Mutating a minibinder against a DUF211 domain-containing protein

The target is a DUF211 domain-containing protein, with this sequence: MADVRRIVLDVLIPHDPSLLEFTDRIAEVDGVGGATATVVELDEDVQNLTVAVEGQRLEYEAIEATIEDLGGTIHSVDQVACGERVVERRPTPQDG

The starting minibinder is: SISILVEFYAESEEDYDDIIEIVRYILKSYSKEQREEFERKLRELLEEAKKNGGRMSEPISIN

Predicted starting complex, target first:
């Protein structure tokens, strides 16, 4: 079973949601372990971003919907990575 | 033009089918001609991956 582990997108967003808020909302999608947004170009009323999303089992539809809900548009998909990655380590105790 | 870096590790024939379906969904807003050409190249990449233990990381470009 091929799980999506990384998606890299070229995204256009308005300036309305801050870059921090946009990135934070992507990182909250189920299956996302981390999200990074890099500004490629600032134009008149939009920002052109490269958005890298990583996780164990990404759901492209959920990421797409979140971006569109924030007023963004996916201009292109730059990368997709699929396949099982072995993470066989016991978790470190997380109790504070 | 379209250029997508496709990286995968496939362990079974089902995994190859899954990869194709993922890419089809991602490309559904593209033209029919672009989708068909991309898929053709993807299938060639998948055949080469079978010779390399099911692993590939290659850009696919069309137009």

Nothing here is measured in a laboratory: every structure and every effect on binding is a computed prediction.

The first variant is Y9M/E11D. Binder Y9, in the first strand, forms a backbone hydrogen bond with target C82, while E11, in a loop, lies near the like-charged target E84. There is reason to expect that the pair makes binding weaker. The variant cannot be placed reliably on the target, and neither mutation can be blamed alone. The starting design remains the incumbent, the best so far and the basis for the next variant.

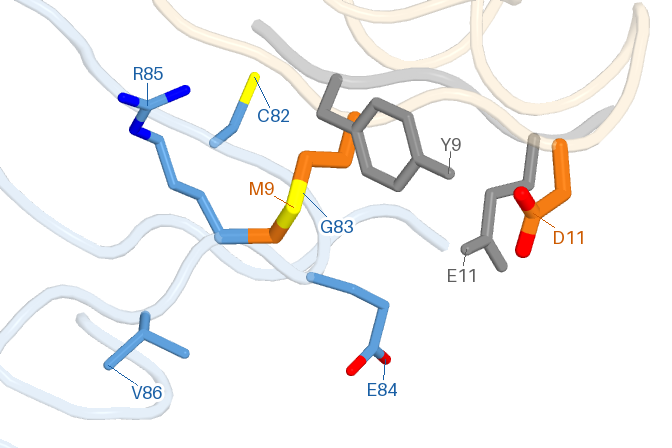
Y9M/E11D near target C82, E84 and R85, with old side chains in gray, new ones in orange and target residues in blue. In every panel, a dashed line is a polar contact in that particular model; the discussion ignores those that don't recur across predictions.

I26M changes a residue in the binder's first helix that rests against target Y60, V77 and V80. Introducing it is predicted to keep affinity about the same. Methionine holds those contacts and reaches target I7, while binder I19 now meets target C82. This hydrophobic patch seems to accept either side chain, and the incumbent keeps isoleucine.

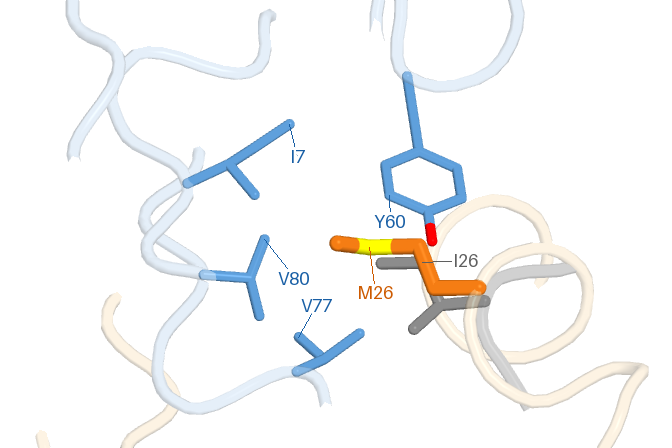
I26M among target I7, Y60, V77 and V80.

I4Y replaces a binder strand residue that touches target V77 and Q79. If the binder undergoes this mutation, the complex is expected to form less readily. No dependable bound arrangement emerges, perhaps because a rigid aromatic ring fits poorly against the target strand. I4 stays.

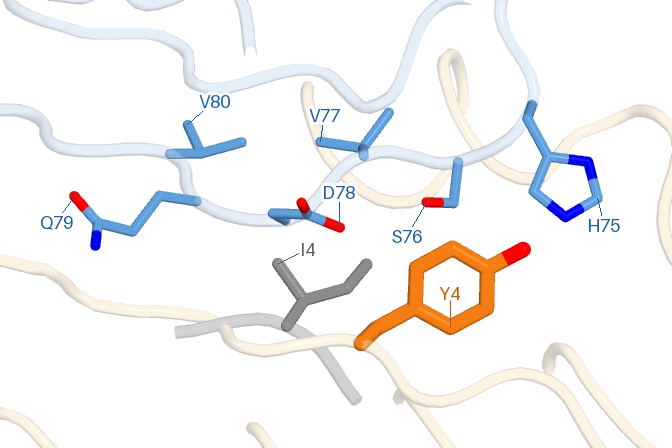
I4Y beside the target strand from H75 to V80.

Y25R alters a binder helix residue that lies against target Y60 and E61 and hydrogen-bonds to the latter. Carrying Y25R, the binder is predicted to attach more firmly. Both the arginine and binder K28 form salt bridges with target E61, and binder I22 gains contact with target C82. Positive charge probably suits this acidic target helix better than a ring does. This variant becomes the incumbent.

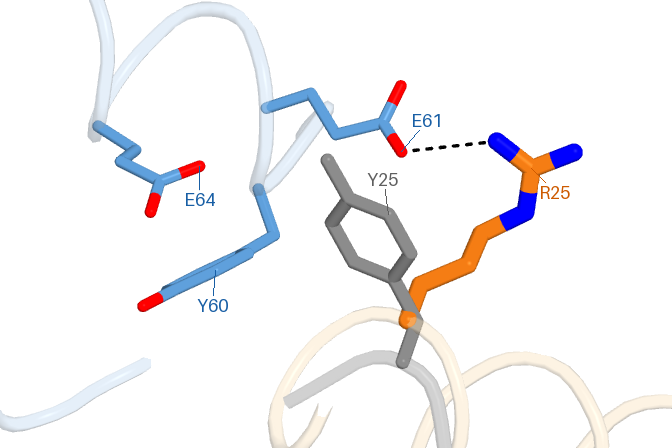
Y25R facing target Y60, E61 and E64.

I22F enlarges the binder helix residue that now touches target V4 and C82. Should the binder carry it, predicted affinity falls sharply. The variant has no well-defined position on the target, which suggests that the space filled by isoleucine cannot take a phenyl ring. The mutation is dropped.

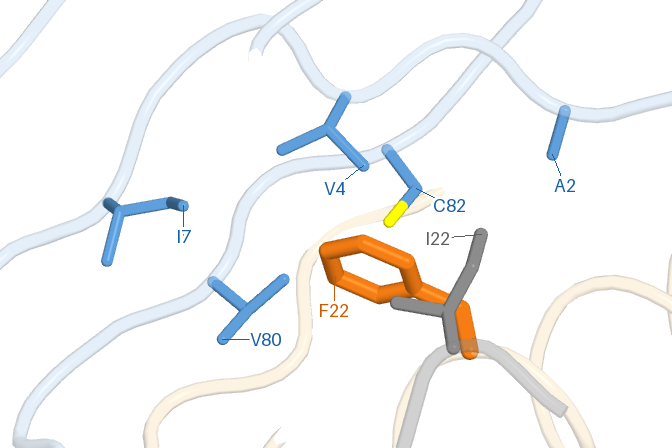
I22F with target V4, I7, V80 and C82.

L5T falls in the binder strand, where L5 makes backbone hydrogen bonds with target D78 and V80 and leans on Q79. There is reason to expect much weaker binding, and no reliable complex is modelled. Threonine generally suits strands, so the cost may come from losing leucine's longer, nonpolar side chain. The incumbent is unchanged.

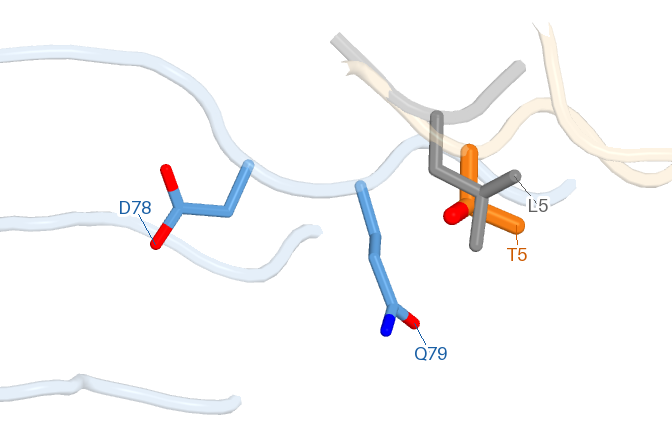
L5T next to target D78 and Q79.

L5K exchanges the same leucine, with its contact to target Q79, for a long, charged residue. Introducing it lowers predicted affinity, and the binding arrangement is again uncertain. Lysine costs less than threonine, possibly because its hydrocarbon stem partly stands in for leucine, but L5 is retained.

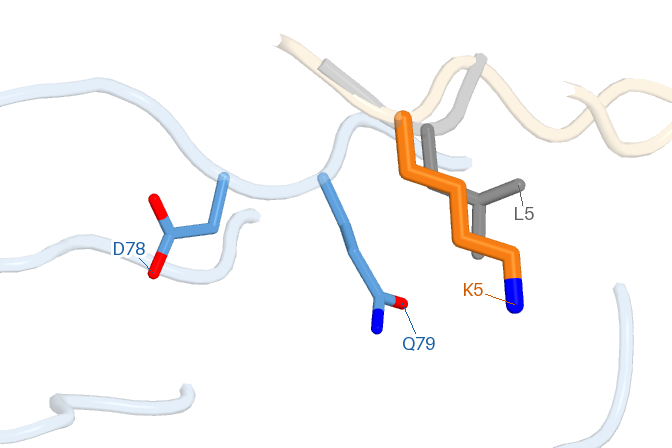
L5K next to target D78 and Q79.

I22Y returns to the binder isoleucine that sits against target V4 and C82. With this mutation, the complex is expected to form far less readily. No convincing placement is found, and I22 stays. Phenylalanine and tyrosine fare alike, so the likely problem is the bulky ring they share.

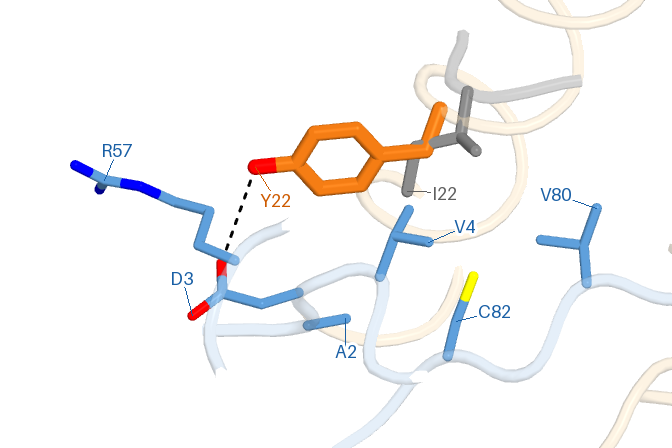
I22Y with target A2, V4, V80 and C82.

E7W replaces a binder strand residue that forms a salt bridge with target R6, pairs through its backbone with V80 and C82, and touches A81. Carrying tryptophan here, the binder is predicted to attach much less firmly. Its position on the target is unresolved. Removing the charge partner of R6 and adding bulk could both contribute, and the incumbent keeps E7.

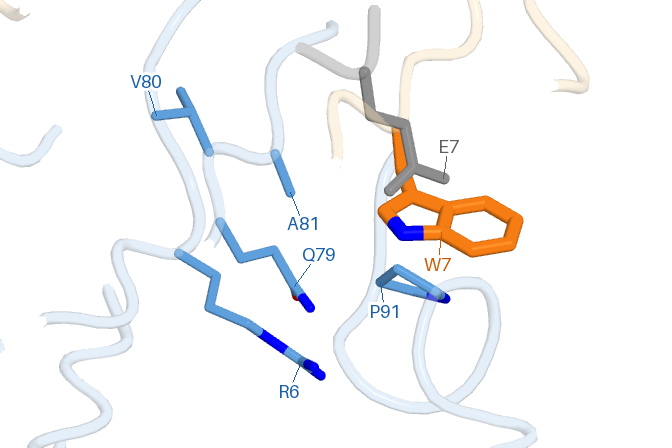
E7W near target R6, Q79, V80 and A81.

E11G/I22F removes the binder's negative charge near target E84 and again puts a ring in place of the isoleucine touching target V4 and C82. Should the binder carry both, its computed affinity drops steeply. There is no trustworthy complex to inspect, and the pair is discarded. I22F alone does similar damage, so any relief of repulsion by glycine appears insufficient to rescue it.

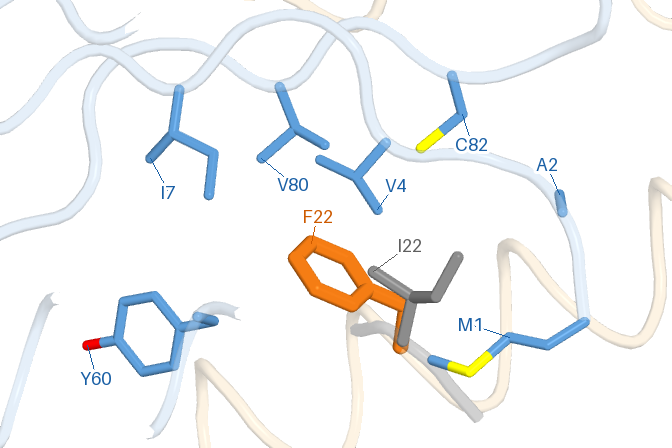
I22F, from E11G/I22F, with target V4, I7, V80 and C82.

I4M puts an unbranched side chain at the binder strand position touching target V77 and Q79. There is reason to expect that it makes binding stronger. Methionine keeps both contacts and extends to target V80. Its flexibility probably lets it follow a surface that tyrosine's ring cannot. I4M joins Y25R in the incumbent.

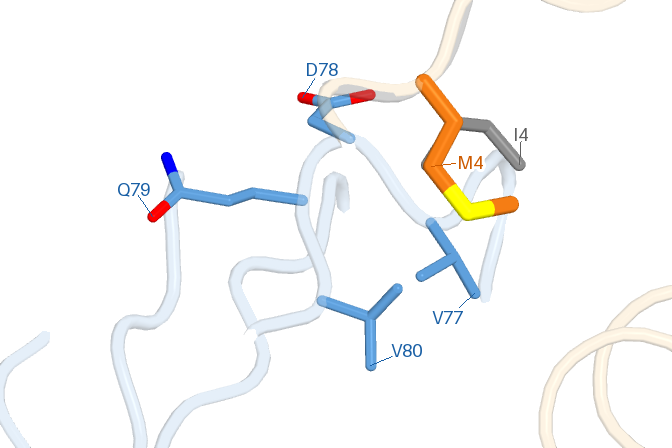
I4M along target V77, D78, Q79 and V80.

D18N neutralizes a binder helix residue that touches target A2 and hydrogen-bonds to its backbone. Introducing it greatly lowers predicted affinity. Asparagine keeps the hydrogen bond but loses the packing, a small difference that hardly explains so large an effect. The negative charge may matter this close to the target's amino terminus. D18 is kept.

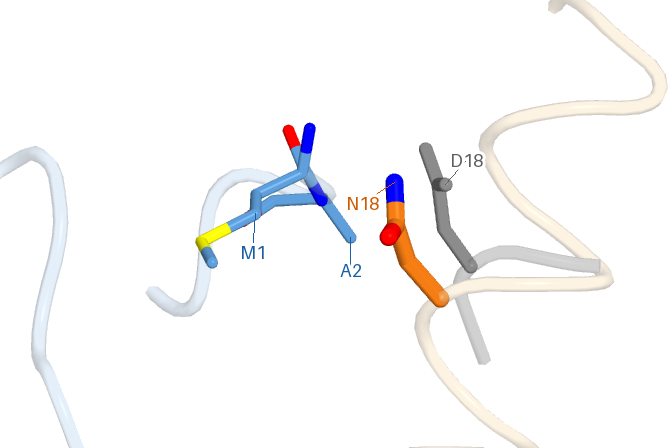
D18N beside target M1 and A2.

F8L shrinks a binder strand residue that rests on target C82. If the binder undergoes this change, the complex is predicted to form much less readily. Leucine only grazes C82, and binder V6, D15 and I22 lose their packing against target V80, M1 and C82, respectively. The ring may therefore help hold both strand and helix in position. F8 stays.

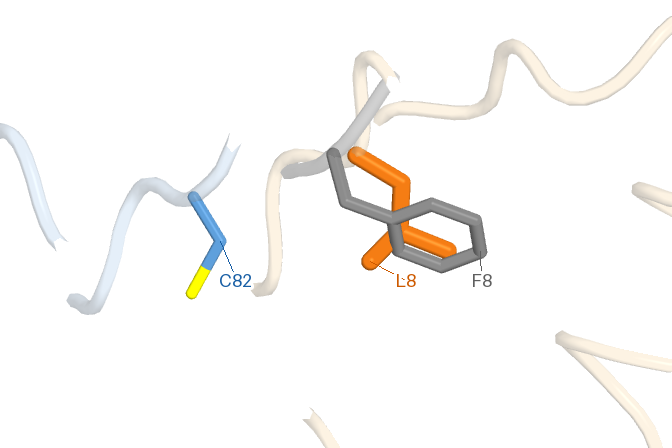
F8L near target C82, with the old binder laid onto the new pose.

I19L/S29N changes a binder helix residue touching target A2 and a loop residue with no consistent target contact. Carrying both, the binder is predicted to attach far more firmly. L19 settles against target C82, while N29 just brushes target E64. Elsewhere, binder Y9 gains contact with target G83 and E84, and binder K28 forms a salt bridge with E64, although binder F8 and I22 give up their packing on C82. The interface seems to settle into a better overall fit, but neither mutation can be credited separately. Both enter the incumbent.

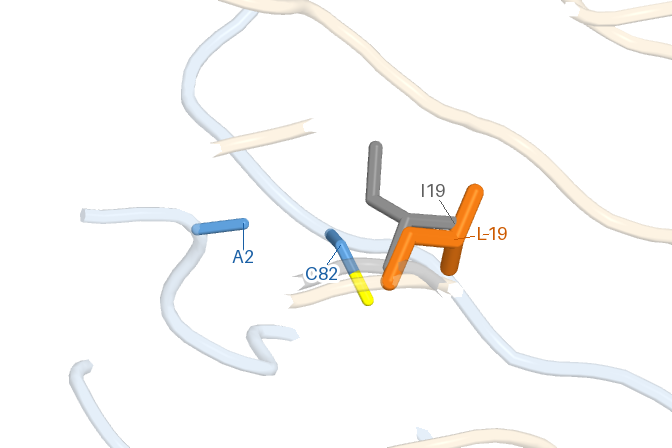
I19L, from I19L/S29N, with target A2 and C82.

L5W/K28Y replaces the binder leucine that pairs with the target strand and touches Q79, along with the lysine bridging to target E64. Should the binder carry this pair, its affinity is expected to fall a long way. W5 preserves the backbone bonds and the Q79 contact, but Y28 finds no lasting partner. Binder I22 regains target C82, while binder Y9 and D15 lose packing on target G83 and M1. The missing salt bridge is a plausible cause, though tryptophan may share the blame. Neither mutation is kept.

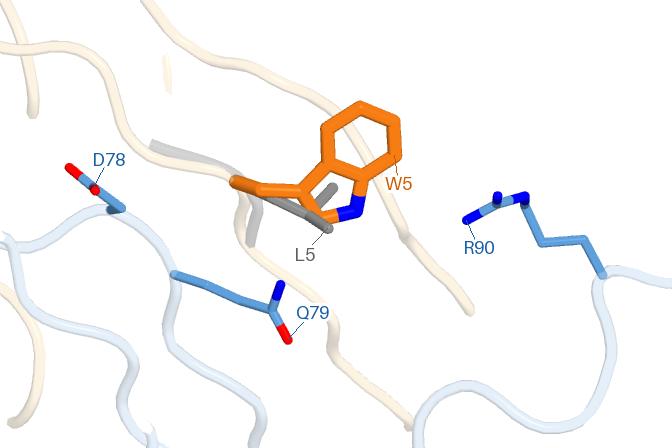
L5W, from L5W/K28Y, near target D78, Q79 and R90.

M4F/F8T alters two binder strand residues: M4 lies along target V77 to V80, and F8 now only skims target A2 and C82. There is reason to expect far weaker binding. No reliable complex results, and the incumbent stands. Either change could be responsible, since a ring at position 4 and a smaller residue at position 8 have each been unfavorable alone.

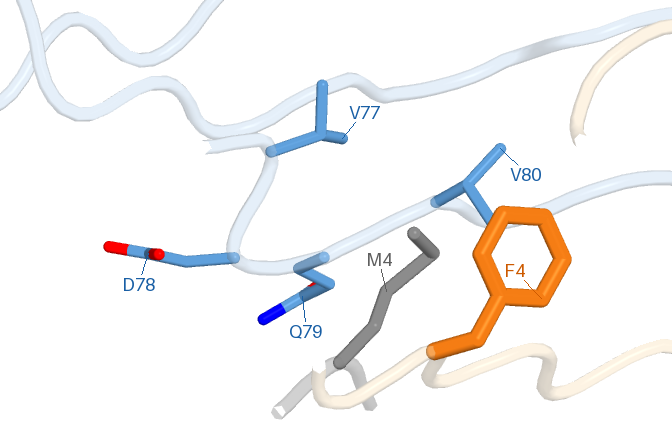
M4F beside target V77 to V80, with the M4F/F8T variant laid onto the earlier design's pose.

D18F puts a nonpolar ring in place of the binder aspartate bonded to the backbone of target A2. Introducing it lowers modelled affinity. The ring touches target A2, D3, V4 and C82, and binder F8 and E11 also gain contacts, but the hydrogen bond is gone. Binder D15 loses its hold on target M1 and comes near the like-charged target E84. Extra packing apparently cannot fully replace what aspartate provides, so D18 stays.

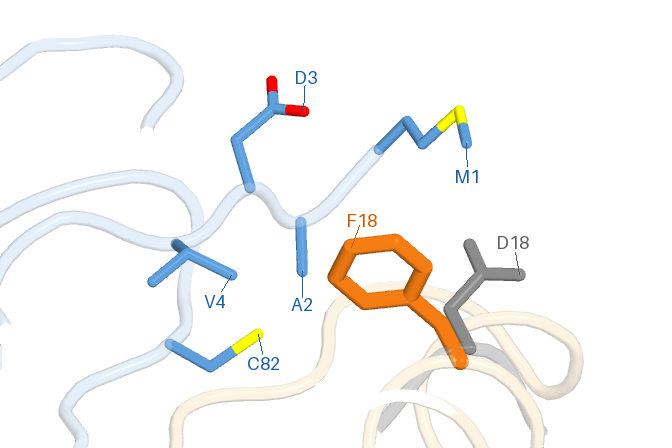
D18F among target M1, A2, D3, V4 and C82.

Y9E changes the binder residue that bonds through its backbone to target C82 and now lies across target G83, E84 and R85. With this mutation, the complex is expected to form about as readily. Glutamate keeps the backbone bond and loses the packing, while binder E11 gains contact with E84. The ring seems dispensable here, but with no gain the incumbent retains it.

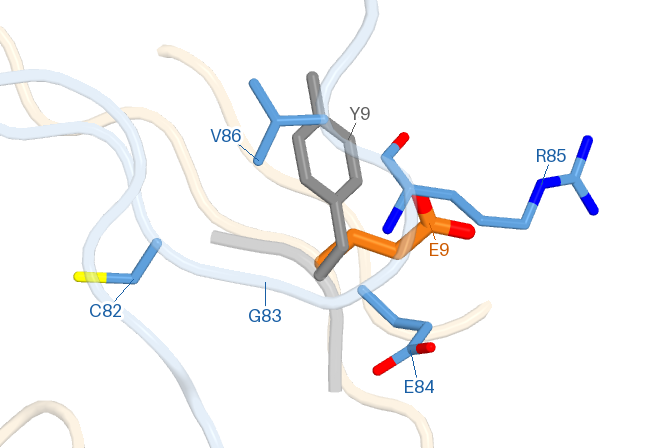
Y9E alongside target C82 to V86.

M4F/D18E replaces the binder methionine lying along target V77 to V80 and lengthens the aspartate bonded to target A2. Carrying both, the binder is predicted to attach far less firmly. It takes up no clear position on the target, and the pair is set aside. The result fits a poor tolerance for rings at position 4, though the longer acid at 18 may also contribute.

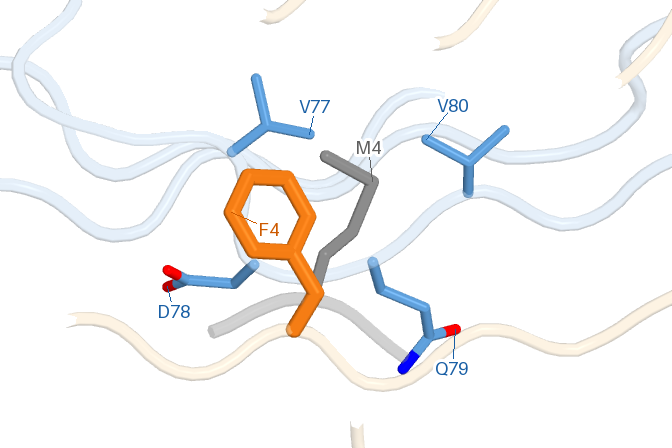
M4F, from M4F/D18E, beside target V77, D78, Q79 and V80.

The best design overall carries I4M/I19L/Y25R/S29N and is predicted to bind far more strongly than the start. Its sequence is: SISMLVEFYAESEEDYDDLIEIVRRILKNYSKEQREEFERKLRELLEEAKKNGGRMSEPISIN

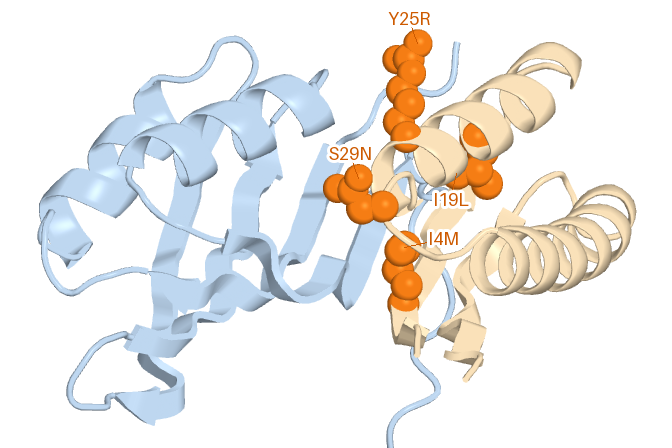
The final complex, with the target in pale blue, the binder in pale orange and side chains that differ from the start as orange spheres.

Against this target, the predictions favor a binder strand that pairs with target D78, V80 and C82 through the backbones of positions 5, 7 and 9. Along it, they prefer flexible, nonpolar methionine at 4, leucine at 5 and glutamate at 7, opposite target R6. Phenylalanine at 8 appears worth keeping despite little direct contact, whereas position 9 accepts either tyrosine or glutamate.

On the binder helix, the favored design places aliphatic side chains at 19, 22 and 26, against target C82, V4 and the Y60, V77 and V80 patch, respectively. Aspartates at 15 and 18 hydrogen-bond to the start of the target chain, and positive residues at 25 and nearby 28 meet target E61 and E64. Binder L19 and N29 are supported only as a pair. The predictions argue against aromatic rings at 4 or 22, threonine or lysine at 5, a smaller residue at 8, and removing the acid at 7 or 18, even when the replacement touches more of the target.